Fitting a minibinder to a SET domain methyltransferase

A surface that mixes charged and greasy side chains poses two chemical problems at once. A binder has to cover the nonpolar patches closely, and it has to give any charge it takes out of water a suitable partner. Here that surface is a stretch of strands and loops on a SET domain-containing protein-lysine N-methyltransferase from Saprospirales.

The target sequence: MSLQQAPIFVAYSEVHGKGVFAGRDIEVGEVIEVCPIILFPKDQLADVRKTVLDDYYFDWGEHGEWFAFCMGYGSFYNHSYEPNAEYGMDFDAQTIDFYCIKPIAAGDEILINYNGEADNKEIVWFMK

The starting minibinder, 63 residues long: ESIWDRMTPAQRALFREVWRKYYPLGDAIKIFLRAVEEYGELVSVEELERRFLEELRRRGLIQ

All structures and outcomes here come from computational prediction, with nothing measured.

In the starting model, the binder's first helix lays F15 and W19 against target Y99 and points R12 and R16 at acidic residues. W4 and D5, in the opening loop, meet the area around target K102, while I29 and L33 of the second helix rest on target G29 and V28. Each candidate is made from the best design so far, the incumbent, and its substitutions carry forward only if it takes over.

R12Y+L33M makes predicted binding far weaker. Binder R12 forms a salt bridge with target D119, which tyrosine cannot reproduce, and methionine puts a more flexible chain where leucine meets target V28. The candidate cannot be placed reliably on the target, and either substitution could be responsible.

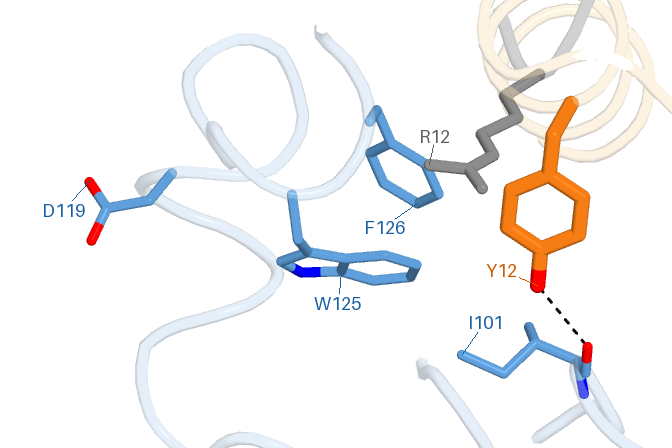
R12Y near target I101, D119, W125 and F126, with the old side chain in gray, the new one in orange and target residues in blue. These views use one predicted model apiece and draw its polar contacts as dashes; a bond that most other predictions lack is treated as absent in the text.

The short version for I3L+I29V: likely no change in predicted binding. Binder I3, in the opening loop, only grazes target V28, and leucine finds no lasting partner. Valine at position 29 loosens the contact with target G29, a small trim that appears tolerable. The starting design stays.

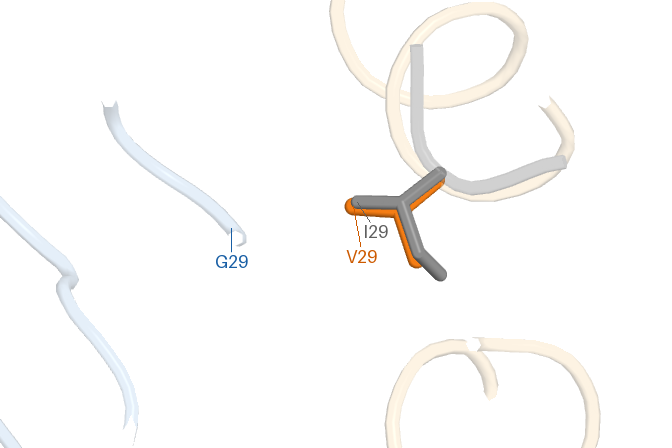
I29V beside target G29.

With F15D, the binder's predicted affinity falls sharply. The ring that lies against target Y99 gives way to a short, charged side chain, and no dependable binding mode emerges. Aspartate probably both loses the nonpolar contact and resists being taken out of water.

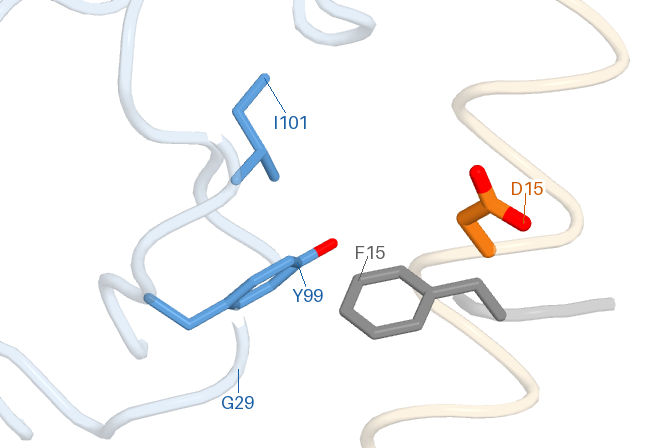
F15D, laid onto the earlier design's pose, with target G29, Y99 and I101.

L33F makes modelled binding much weaker. Leucine on the second helix fits against target V28, whereas the phenylalanine variant has no well-defined position on the target. Both residues are hydrophobic, so the trouble may be the bulk and flat shape of the ring.

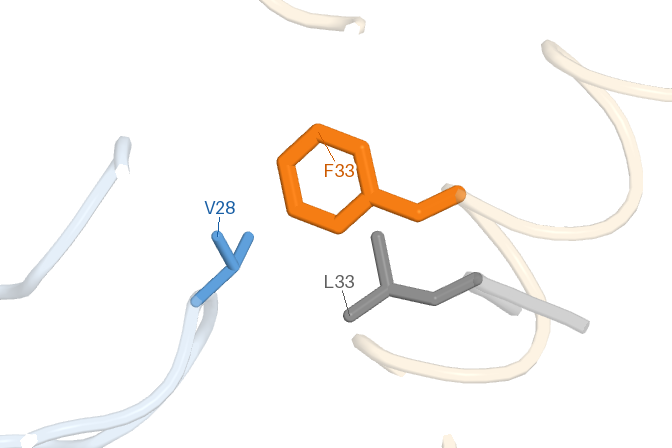
L33F beside target V28.

For W4F, the prediction in brief is worse binding. Binder W4 nestles among target E86, I101, K102 and A118, and with phenylalanine the docking becomes uncertain. A single ring presumably covers too little of the surface that tryptophan spans.

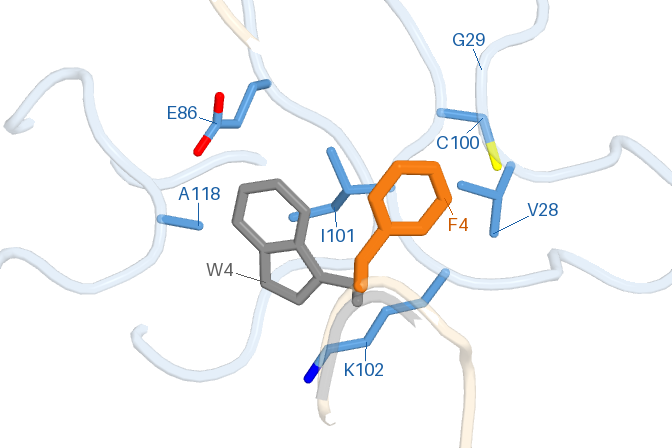
W4F, laid onto the earlier design's pose, with target residues including E86, I101, K102 and A118.

With W4F+R12H+Y23D+K30E, computed affinity drops steeply, and no credible complex forms. Besides shrinking W4, this candidate removes the arginine paired with target D119 and the loop tyrosine lying against target L3 and V31. It also puts an acid where binder K30 brushes target E27. Each change is plausibly harmful, but their shares cannot be separated.

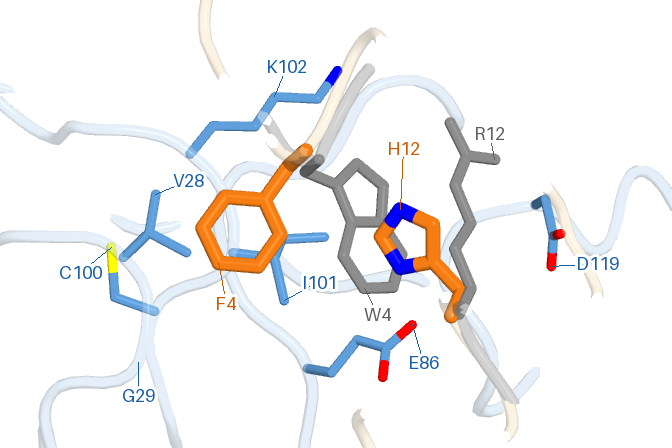
W4F+R12H, laid onto the earlier design's pose, with target residues including E86, I101, K102 and D119.

W4K is predicted to make binding far weaker, and leaves the binder's placement unresolved. Lysine offers no broad face to target I101 and A118, and would bring a positive charge near target K102. It fares worse than phenylalanine, suggesting that both size and aromatic character matter here.

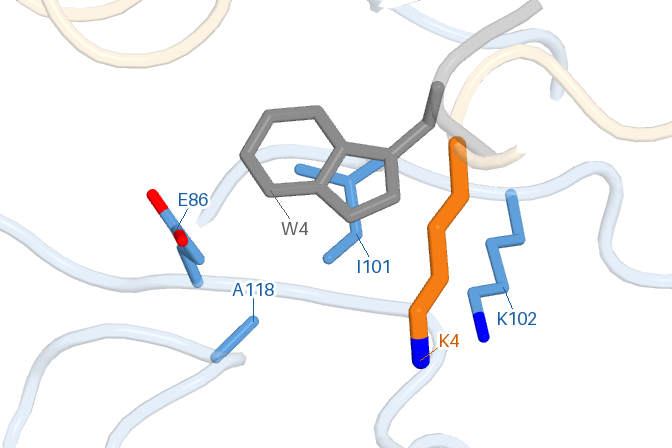
W4K, laid onto the earlier design's pose, with target E86, I101, K102 and A118.

The short version for D5P: much worse binding is expected. The salt bridge from binder D5 to target K102 is no longer possible, and the model settles on no clear arrangement. Proline also restricts the backbone right beside W4, so the cause could be lost charge, an altered loop or both.

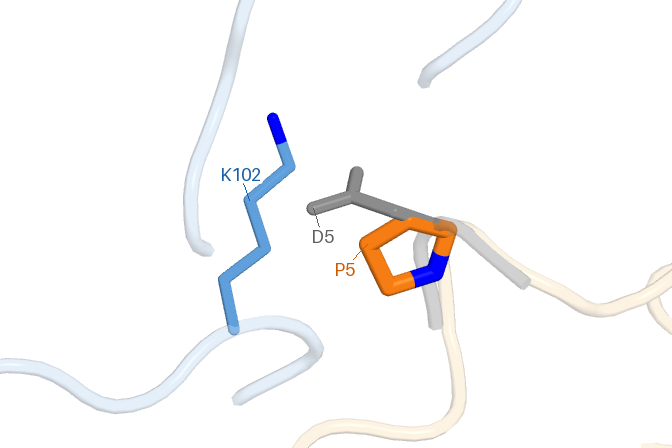
D5P beside target K102.

With L33A, predicted affinity falls a long way, and the complex is poorly defined. Alanine's methyl group probably cannot reach target V28 as leucine does. Taken with the phenylalanine result, this suggests a position where a side chain can be too small as well as too large.

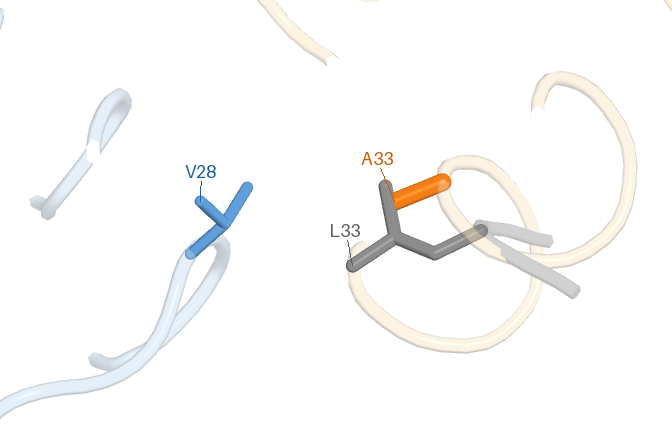
L33A beside target V28.

R16Q+R20Q+I29L+L33V makes computed binding far weaker, with no trustworthy structure to inspect. On the first helix, R16 bridges to target E86 and D119, while R20 only skims target M89. The other substitutions reshape the side chains facing target G29 and V28. Neutralizing R16 is a reasonable suspect, though this candidate does not isolate it.

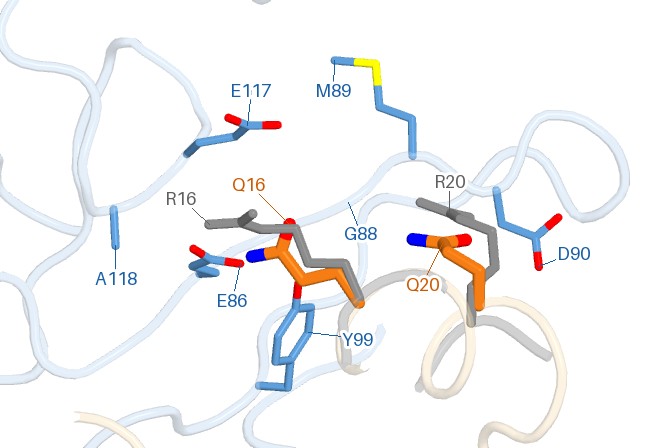
R16Q+R20Q, laid onto the earlier design's pose, with target residues including E86, M89, D90 and E117.

For S2W, the forecast is essentially unchanged binding. Serine in the opening loop makes glancing contact with target I101, K102 and P103, and tryptophan lies more fully against the latter two. The contacts do not explain why this brings no gain, and the substitution is dropped.

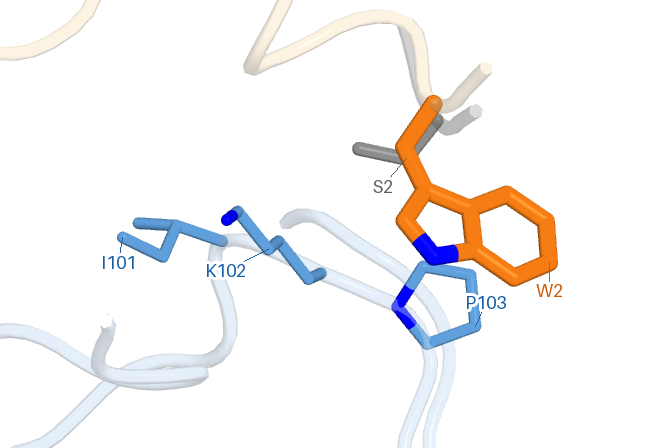
S2W with target I101, K102 and P103.

With S2Y, the predicted affinity of the binder rises. Tyrosine also settles against target K102 and P103, and elsewhere binder K30 gains a salt bridge to target E27. Aromatic rings often sit well on proline and on lysine's carbon chain, but tryptophan reaches the same residues without benefit, so the difference may lie in finer fit or the new bridge. This candidate becomes the incumbent.

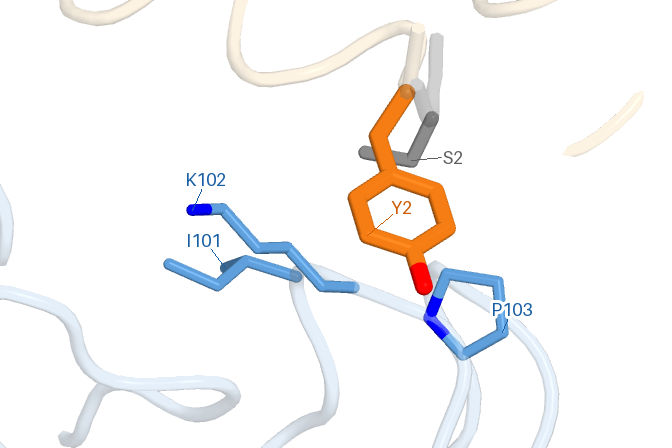
S2Y with target I101, K102 and P103.

D5N+I29Y makes modelled binding much weaker and the binding mode unclear. Asparagine removes the charge that pairs with target K102, while tyrosine puts a large ring where isoleucine meets target G29. Glycine lets a partner come close to the backbone, so crowding is plausible, but so is an effect of the lost bridge.

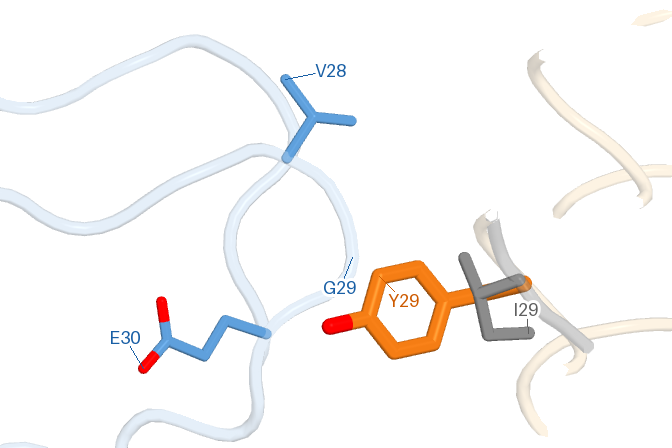
I29Y with target V28, G29 and E30.

The short version for P24R+L42I: likely better binding, by the prediction. Binder P24, in the loop after the first helix, leans on target L3, whereas arginine holds no persistent contact. Position 42 on the second helix has none before or after. The contacts leave this gain unexplained, but both substitutions join S2Y in the new incumbent.

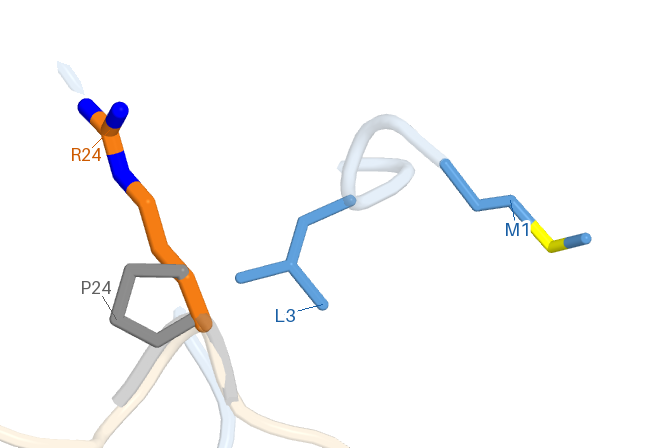
P24R with target M1 and L3.

With L33V, computed affinity stays about where it is. Valine only just reaches target V28, but binder F15 now rests against that residue too, perhaps compensating. A branched aliphatic side chain slightly smaller than leucine seems acceptable, at least in this background. The incumbent keeps L33.

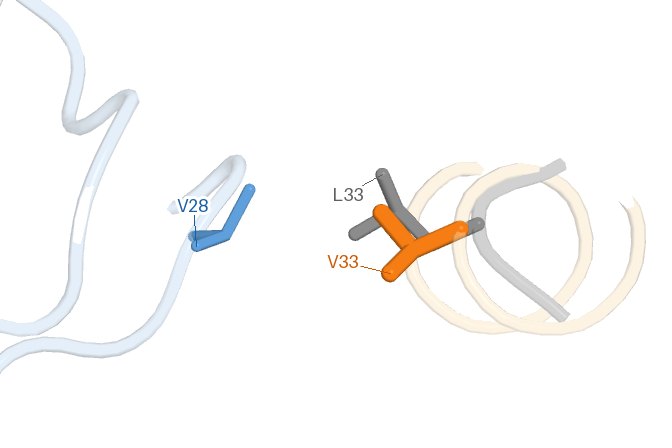
L33V beside target V28.

W4F+R16N makes predicted binding far weaker, and no convincing complex remains. In the incumbent, binder R16 forms salt bridges with target E86, E117 and D119, which a short, neutral asparagine cannot replace. W4F already hurts alone, so the larger loss here is consistent with an added cost at position 16, although the backgrounds differ.

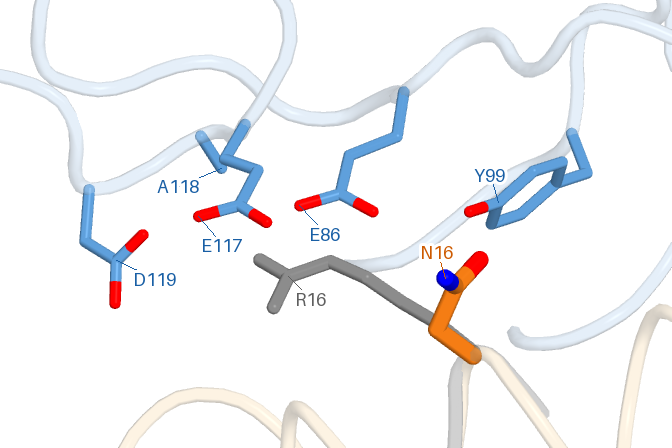
R16N, laid onto the earlier design's pose, with target E86, Y99, E117, A118 and D119.

For A13E+E17R+Y23W+I29L, the expected result is better binding. In the binder's loop, W23 keeps tyrosine's contact with target V31 and extends to V34. L29 sits on target G29 as isoleucine does, and binder F15 adds target V28. On the first helix, position 17 has no stable contact either way, while E13 brings a negative charge close to target E117, where alanine has no partner. Broader nonpolar coverage may outweigh that repulsion, but no single substitution can be credited. All four enter the incumbent.

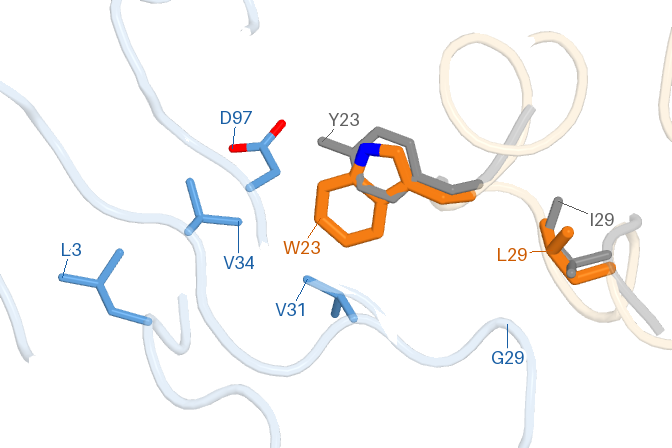
Y23W+I29L with target L3, G29, V31, V34 and D97.

With W23A+K30Q, modelled affinity falls heavily. Alanine loses the hold on target V31 and V34, and glutamine trades the salt bridge with target E27 for a faint touch on V28. A new hydrogen bond from binder R20 to the backbone of target M89 evidently does not make up for this. Either loss could dominate.

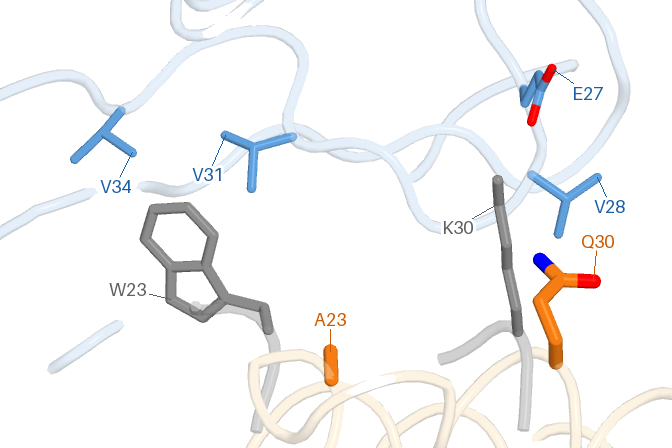
W23A+K30Q with target E27, V28, V31 and V34.

R12S+L29Y makes computed binding far weaker, leaving the binder without a reliable placement. Serine cannot form the salt bridge to target D119, and tyrosine again replaces an aliphatic side chain facing target G29. Both changes echo earlier losing candidates, but neither is tested alone.

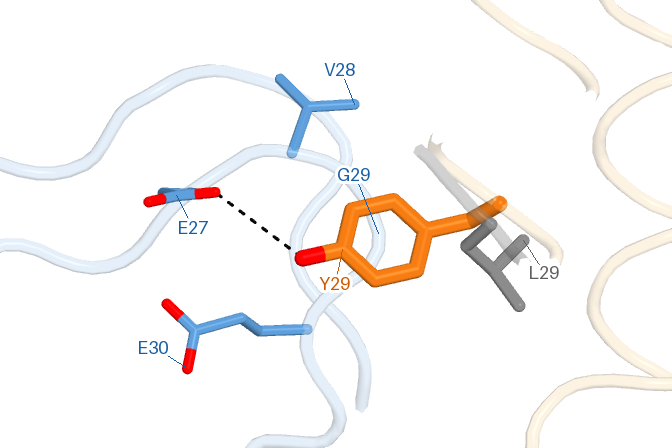
L29Y with target E27, V28, G29 and E30.

The best design overall carries S2Y+A13E+E17R+Y23W+P24R+I29L+L42I. It is predicted to bind far better than the starting design, and its interface is modelled with confidence.

Its sequence: EYIWDRMTPAQRELFRRVWRKYWRLGDALKIFLRAVEEYGEIVSVEELERRFLEELRRRGLIQ

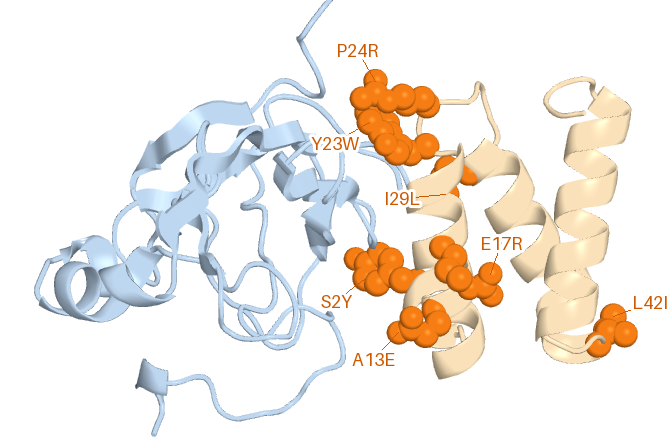
The whole final complex, with the target in pale blue, the binder in pale orange and side chains that differ from the start as orange spheres.

The predictions favor a binder that covers this target's nonpolar patches with aromatic rings. The clearest cases are tryptophan at position 4, against target E86, I101, K102 and A118, and phenylalanine at 15, against target V28 and Y99. Tyrosine at 2 helps beside target K102 and P103. Tryptophan at 23, over target V31 and V34, has support only from combined substitutions. Binder W19 contacts target V31, D97 and Y99 and hydrogen bonds to the backbone of G29, but is never varied.

Around those rings, the models favor complementary charges: binder D5 for target K102, R12 for target D119, R16 for target E86 and D119, and K30 for target E27. In the final model, binder R20 also pairs with target D90 and D97. The individual worth of these bridges remains uncertain.

Facing target G29 and V28, the predictions prefer medium, branched aliphatic side chains: isoleucine, leucine or valine at binder position 29, and leucine or valine at 33. They argue against a smaller or charged residue at 4, proline at 5, aspartate at 15, and alanine or phenylalanine at 33. More tentatively, they also disfavor tyrosine at 29, losing the ring at 23, and giving up the arginines at 12 and 16.